A minibinder against a DUF4143 domain-containing protein

The starting design is a 92-residue minibinder whose four helices and connecting loops lie across a largely nonpolar surface of a DUF4143 domain-containing protein from Euryarchaeota. All structures here are computed, and every rise or fall in binding is a prediction untested by experiment.

Target: MKKFSGRVQDIGHDAENVAFLHCLIESSKDPLGKIFYWYDKNKNEVDIVMSYQSKLVPIEVKYRNSIGMKDLKGLVNFCKNYGIQSAFVVTKSMLEEKYVDDVKITFIPLWLFLLAY

Starting design: GKKFEYLLNILPRGPRGVLEFLREEAKELLREKGYSEEEVEEVADKIKDELEERAEKGFSPDYTLYSPEELEKIKEKIVEDVIEKFEKEEKQ

Structure prediction before any mutation:
Amino acid sequence: MKKFSGRVQDIGHDAENVAFLHCLIESSKDPLGKIFYWYDKNKNEVDIVMSYQSKLVPIEVKYRNSIGMKDLKGLVNFCKNYGIQSAFVVTKSMLEEKYVDDVKITFIPLWLFLLAY
Amino acid sequence: GKKFEYLLNILPRGPRGVLEFLREEAKELLREKGYSEEEVEEVADKIKDELEERAEKGFSPDYTLYSPEELEKIKEKIVEDVIEKFEKEEKQ
Repeated sequence: MKKFSGRVQDIGHDAENVAFLHCLIESSKDPLGKIFYWYDKNKNEVDIVMSYQSKLVPIEVKYRNSIGMKDLKGLVNFCKNYGIQSAFVVTKSMLEEKYVDDVKITFIPLWLFLLAY
Repeated sequence: GKKFEYLLNILPRGPRGVLEFLREEAKELLREKGYSEEEVEEVADKIKDELEERAEKGFSPDYTLYSPEELEKIKEKIVEDVIEKFEKEEKQ
């Protein structure tokens, strides 16, 4: 569980918290929807995984303008391990798509992501 | 919910799917304002273009102030800005 505090936060943590809170609000409106944080023994992590009727939507938050392949390692590993072919990365301003190891990654700015709900 | 179904439907489409979803939401608002279907289609396209242009220019509002209510105000402001541009063009 991520610590939420108005005393000690950085911009990256604030963006993750905002995205997580909005996804949590949406999941609470649907009894079939769930949200969780994922990590494994190899230190791979995914900030947000939305679950709906056994389908998973993994979402990573990287609030900046430059995102490299190393930033996506946990997300891509999650997708490969669970047979998921599509994922989201919530960014500062990047709006595009890329394929990484047969996983289609949609990059969407936080403000657009939040407006789309 | 609506958000979950939206994410499941747009992930295969990439950024185009996100912009198209927001375009369709704008159409509902424009109908509420009384525009004809032709005007709705035209103005919704302009709203989509504005959203894409702001993204390309690095638009990044202060997200630390985002509540659902504040996000709705941002939506309304963007739509109002586009409507103002559209109405000025009609008078020319």

The binder's first helix rests on target strands bearing Met50, Tyr52, Val57 and Phe88. Its second reaches from target Leu95 to Ala116, its third and the following loop surround target Trp111, and its fourth meets target Leu114 and Leu115. This design is the current lead at the outset, and each mutant is made from, and compared with, the current lead.

The first mutant combines L11H and F21L. Binder Leu11 lies against target Val57, Ser86, Ala87 and Phe88, and binder Phe21 against target Ala116. The pair is expected to reduce affinity. The complex cannot be modelled reliably, but polar histidine may suit this greasy strand surface poorly.

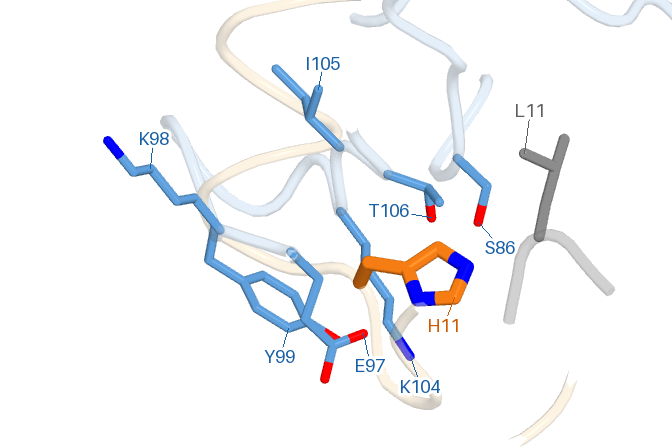
L11H laid onto the earlier pose near target Ser86 and Lys104, with the old side chain gray, the new one orange and target residues blue. These views use one predicted model apiece and draw its polar contacts as dashes; a bond that most other predictions lack is treated as absent in the text.

A55D and K75M alter binder Ala55, which touches target Leu95, and binder Lys75, which hydrogen-bonds to the target's Leu115 backbone. They are expected to hurt greatly. The resulting pose is uncertain, though aspartate would bring charge beside a leucine, and methionine cannot make the lysine's bond.

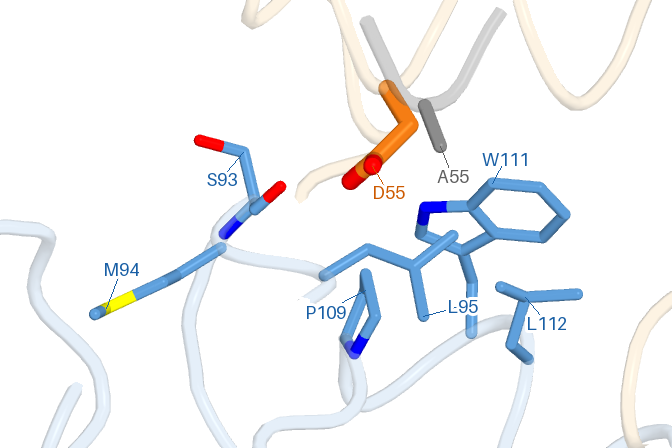
A55D with target Leu95 and Trp111.

G58I, S60E and Y63P all fall in the binder's long loop. Its Gly58 grazes target Ser93, its Ser60 hydrogen-bonds to target Tyr63 and touches Lys92, and its own Tyr63 meets target Ile11 and Asp14. A large loss of affinity is expected. No dependable pose emerges; losing a flexible glycine and gaining a rigid proline could distort the loop.

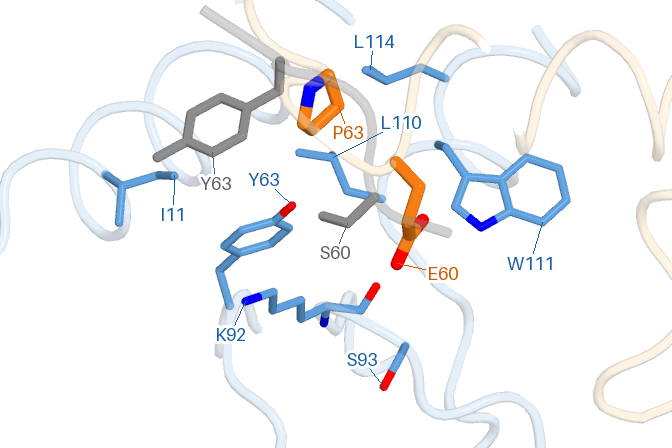
Y63P and S60E with target Ile11, Tyr63 and Lys92.

F21R, A55E and P68A replace binder residues that touch target Ala116, Leu95 and, faintly, His22, respectively. This mutant is expected to reduce affinity sharply. Its placement is unresolved, but two nonpolar contacts become charged, which probably makes them costly to bury.

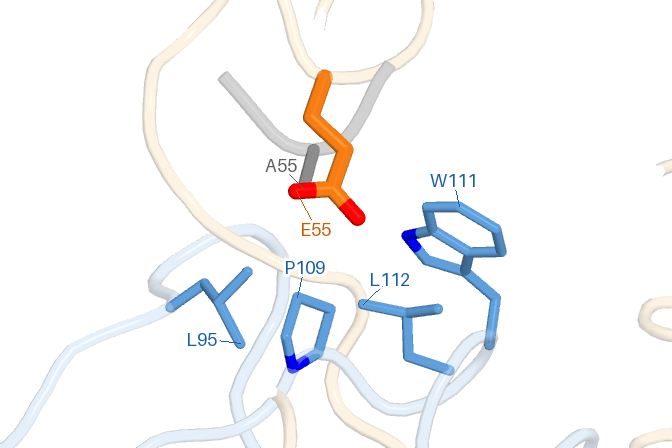
A55E laid onto the earlier pose near target Leu95 and Trp111.

Next come F4L, P15I and F59Y. Binder Phe4 spans target Ser27, Gly33 and Met50 through Tyr52; binder Pro15 covers target Leu95 through Glu97 and Thr106; binder Phe59 holds target Trp111 by packing and a backbone hydrogen bond. Together the substitutions are expected to hurt badly. Without a trustworthy pose, blame cannot be assigned, although the tyrosine hydroxyl might be awkward beside Trp111.

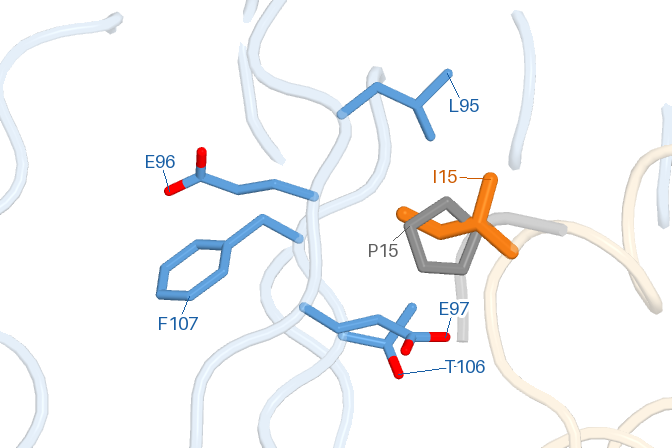
P15I with target Leu95, Glu96, Glu97 and Thr106.

L11M and R13G change binder Leu11, over target Val57 and Phe88, and binder Arg13, which brushes target Lys104. Affinity is expected to fall. The pose is doubtful, and since methionine stays nonpolar, one possibility is that glycine loosens the end of the first helix.

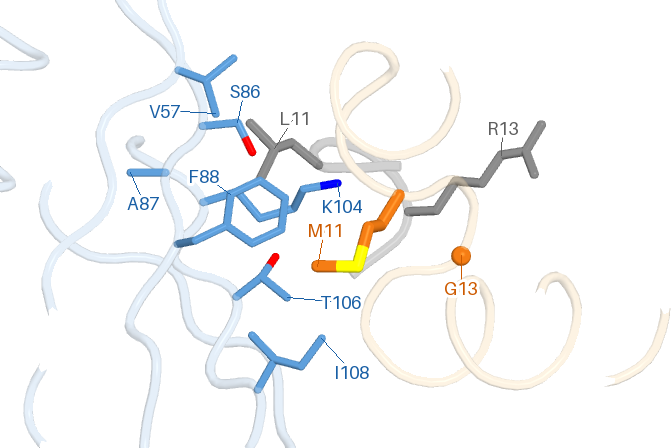
L11M and R13G with target Val57, Phe88 and Lys104.

In E5A with F59K, the binder residues replaced are Glu5, just within reach of target Tyr52, and Phe59, against target Trp111. The combination is expected to hurt severely. No firm model results, but lysine is probably a poor stand-in for an aromatic ring beside tryptophan.

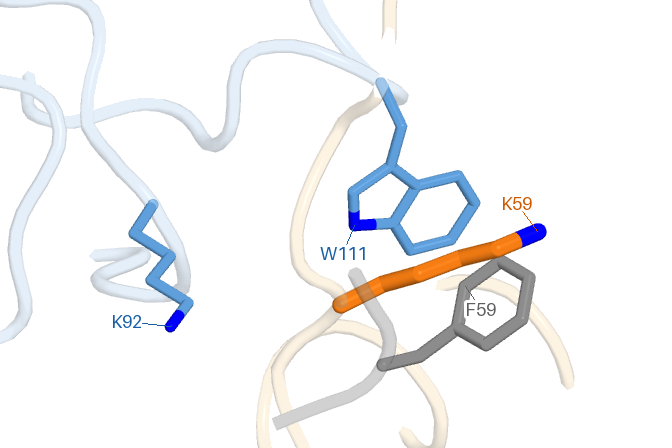
F59K laid onto the earlier pose near target Lys92 and Trp111.

V18Y and L71Q replace binder Val18, on target Ile108, and binder Leu71, on target Leu114. Much lower affinity is expected. The arrangement is uncertain; tyrosine may crowd the valine's space, while glutamine makes a leucine-to-leucine contact polar.

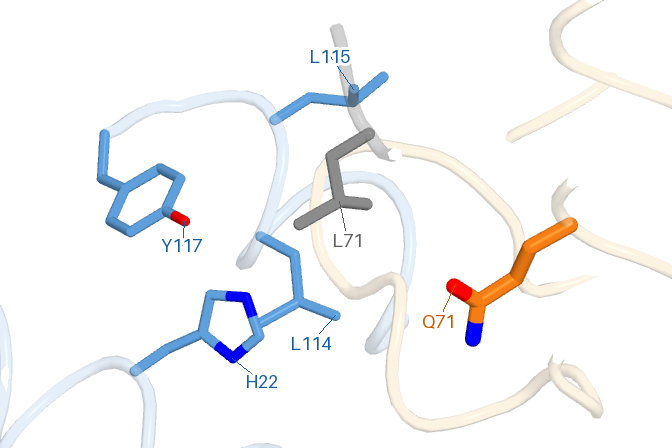
L71Q laid onto the earlier pose near target Leu114 and Leu115.

Y6D, F21M and R54H follow. Binder Tyr6 has no lasting target partner, binder Phe21 touches target Ala116, and binder Arg54 lies along target Trp111. The set is expected to hurt considerably. No reliable pose explains why, although this is the third unfavorable mutant to lack Phe21.

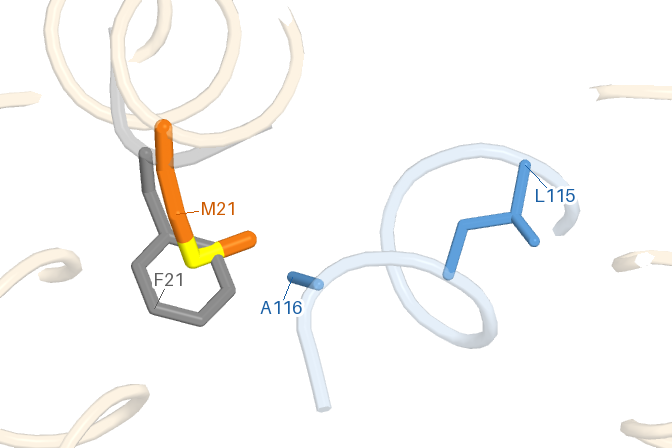
F21M with target Leu115 and Ala116.

L8Q, I10L and S60G affect binder Leu8, against target Tyr52, Lys55 and Val57; binder Ile10, against target Phe88; and binder Ser60, bonded to target Tyr63. They are expected to reduce affinity markedly. The complex is poorly defined, but glutamine plausibly weakens nonpolar packing, and glycine has no side chain to hydrogen-bond.

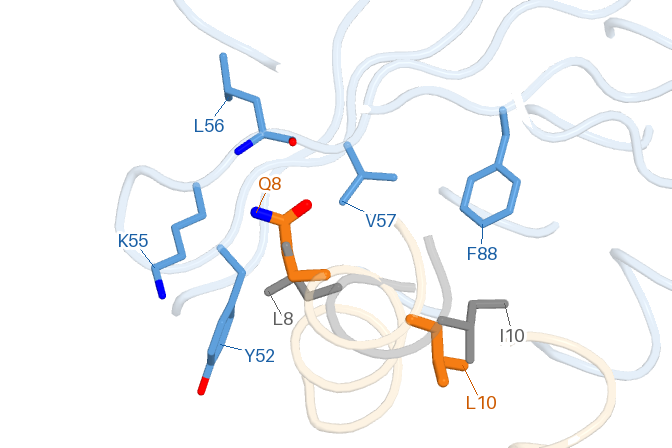
L8Q and I10L with target Tyr52, Val57 and Phe88.

I10V and Y63K shorten the binder side chain on target Phe88 and replace the ring beside target Ile11 and Asp14. A steep drop in affinity is expected. No convincing pose is found, so lost nonpolar surface is only a tentative explanation.

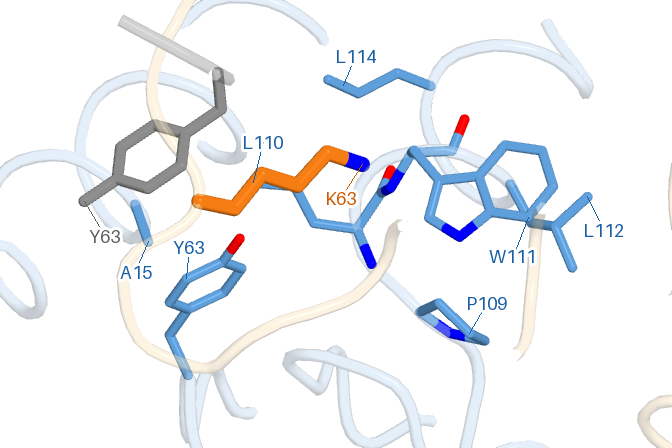
Y63K laid onto the earlier pose near target Tyr63, Leu110 and Leu114.

K3I, G58Q and Y63M alter binder Lys3, beside target Glu26 and Tyr117, along with binder Gly58 and Tyr63, near target Ser93 and Ile11 respectively. These are expected to hurt greatly. The pose is again unsettled; the loop may depend on its glycine or tyrosine, though neither is tested alone.

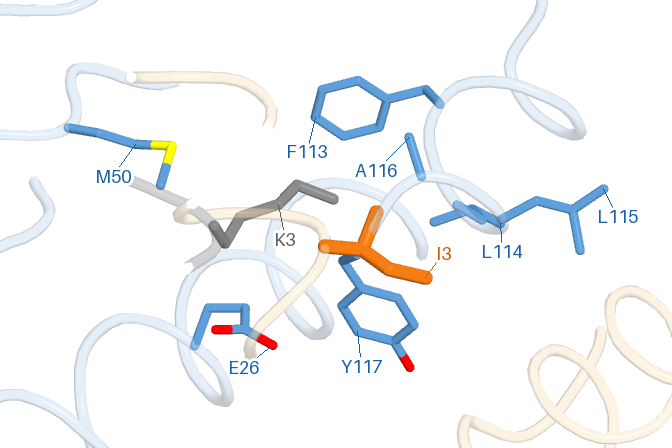
K3I laid onto the earlier pose near target Glu26 and Tyr117.

F4L returns with S60Q, replacing the binder ring over target Met50 and Tyr52 and the serine bonded to target Tyr63. The pair is expected to enhance affinity and becomes the current lead. Binder Leu4 touches target Met50, Tyr52 and Tyr117. Binder Gln60 keeps the bond to Tyr63 and adds one to the target's Lys92 backbone, probably thanks to its longer reach. Elsewhere, binder Tyr63 gains a bond to the target's Trp111 backbone but leaves Ile11. Neither substitution can take sole credit.

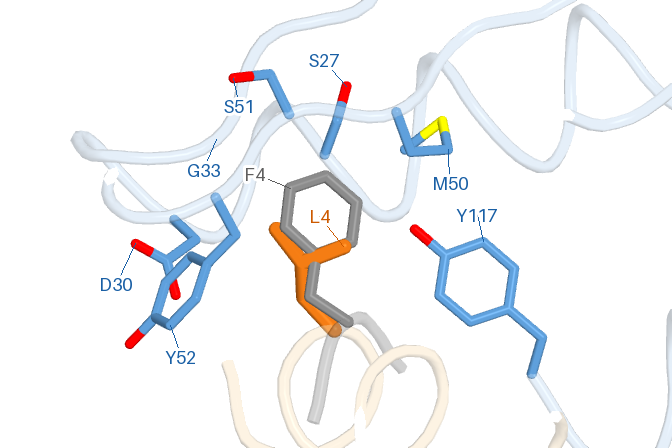
F4L with target Met50, Tyr52 and Tyr117.

P15I now accompanies L51Y and D62E. Binder Pro15 covers target Leu95 through Glu97, binder Leu51 meets target Trp111 and Leu112, and binder Asp62 has no regular partner. This mutant is expected to help, and all three substitutions are carried forward. Binder Ile15 retains the packing and adds a backbone hydrogen bond to target Glu97, plausibly because it has the amide hydrogen that proline lacks. The larger Tyr51 also reaches target Leu115, while Glu62 stays unengaged and binder Tyr63 loses its recent bond. With F4L and P15I both accepted, suspicion for their earlier joint setback shifts toward F59Y.

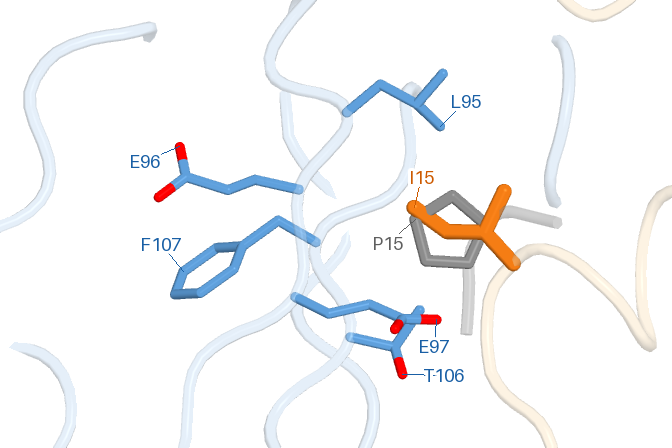
P15I with target Leu95, Glu96, Glu97 and Thr106.

L11M is next combined with P12E and V18A. In the current lead, binder Leu11 touches target Val57 and Phe88, Pro12 makes a backbone hydrogen bond to target Lys104, and Val18 meets target Phe88, Ile108 and Leu112. The trio is expected to enhance affinity and becomes the current lead. Binder Met11 extends its contacts to target Met50, Ile59, Phe113 and Tyr117. Binder Glu12 keeps the backbone bond and forms a salt bridge with target Lys55, while Ala18 touches target Tyr117. Flexible methionine and small alanine may let this region repack around Tyr117. Given its earlier showing with R13G, any benefit of L11M seems to depend on context.

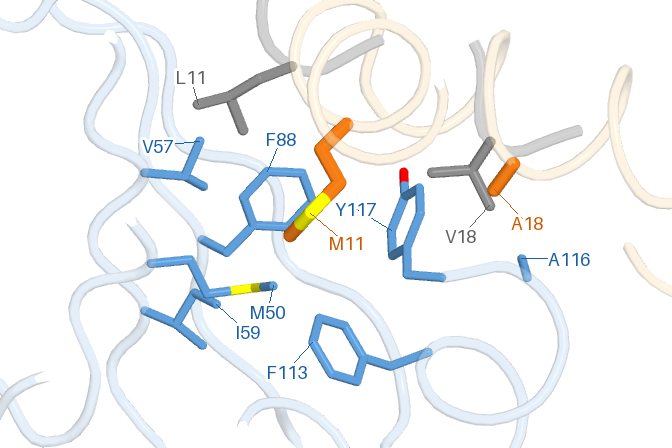
L11M and V18A with target Val57, Phe88, Phe113 and Tyr117.

K2R, E12D and A55M alter binder Lys2, bonded to the target's Ala116 backbone; Glu12, paired with target Lys55; and Ala55, against target Leu95 and Trp111. They are expected to reduce affinity heavily. No secure pose is available, but aspartate may fall short of Lys55. Methionine, like both acids tried at binder position 55, may simply be too large.

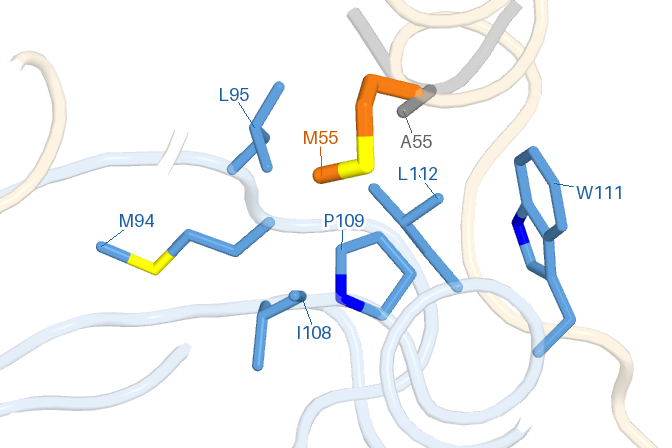
A55M laid onto the earlier pose near target Leu95 and Trp111.

R54I and Y66F replace binder Arg54, on target Trp111, and binder Tyr66, against target Val18, Leu110, Trp111 and Leu114. The pair is expected to hurt substantially. Ile54 still touches Trp111, but Phe66 shifts toward target Ile11, Ala15 and Tyr63, keeping only Leu110. Binder Phe59 loses its backbone bond to Trp111, and binder Pro61 loses contact with that residue, suggesting that the loop has slipped.

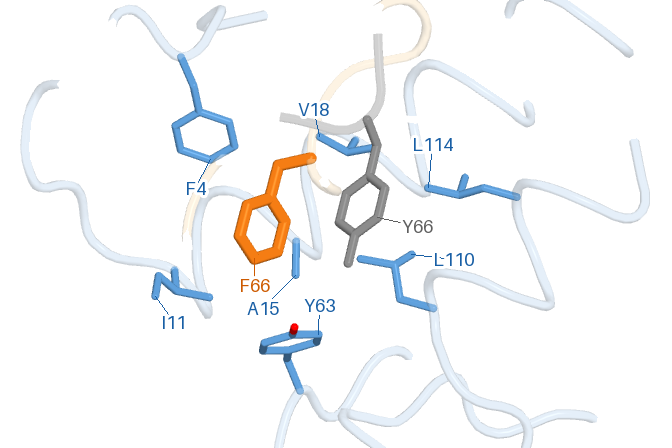
Y66F with target Ile11, Ala15, Tyr63 and Leu110.

R54L, E56R and L71I change binder Arg54, on target Trp111; Glu56, skimming target Leu95; and Leu71, on target Leu114 and Leu115. Affinity is expected to stay about the same, and the current lead stands. Leu54 and Ile71 preserve their predecessors' contacts, and Arg56 rests on Leu95. Binder position 54 apparently needs no charge, so the preceding loss may reflect Y66F or isoleucine's branched shape.

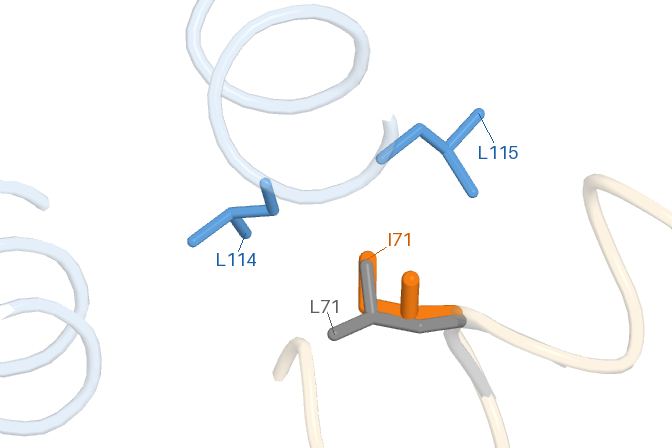
L71I with target Leu114 and Leu115.

The best design overall carries F4L, L11M, P12E, P15I, V18A, L51Y, S60Q and D62E. It is expected to bind far more tightly than the start, and its interface is modelled with confidence.

Final design: GKKLEYLLNIMERGIRGALEFLREEAKELLREKGYSEEEVEEVADKIKDEYEERAEKGFQPEYTLYSPEELEKIKEKIVEDVIEKFEKEEKQ

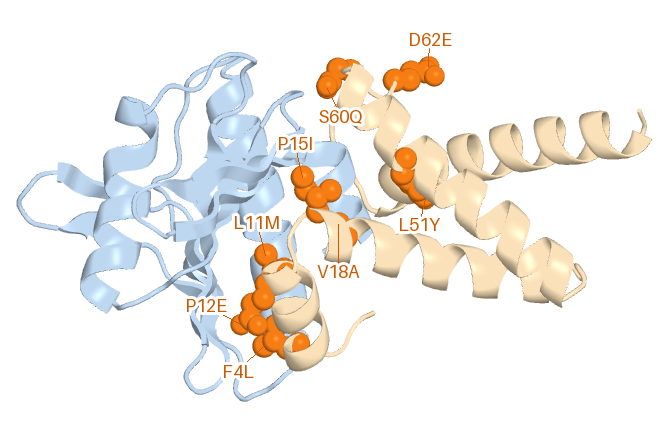
The final complex, with the target pale blue, the binder pale orange and side chains that differ from the start as orange spheres.

The predictions favor a binder that covers two nonpolar regions. Over target Met50, Tyr52, Val57, Phe88 and Tyr117, they favor leucines at binder positions 4, 7 and 8, with methionine at 11 alongside a small residue at 18. Around target Leu95 and Trp111 through Ala116, they favor aromatic rings at binder positions 21, 51, 59 and 66, alanine at 55, and a long or branched aliphatic surface at 54 and 71, respectively. At the edges, binder Glu12 pairs with target Lys55, Ile15 offers its backbone to target Glu97, and Gln60 bridges target Tyr63 and the Lys92 backbone. The predictions discourage added polarity at binder positions 8, 11, 21, 59 and 71, bulk at 18 or 55, and replacement of binder Gly58, Tyr63 or Tyr66. Because substitutions always came in groups, each single preference remains an inference.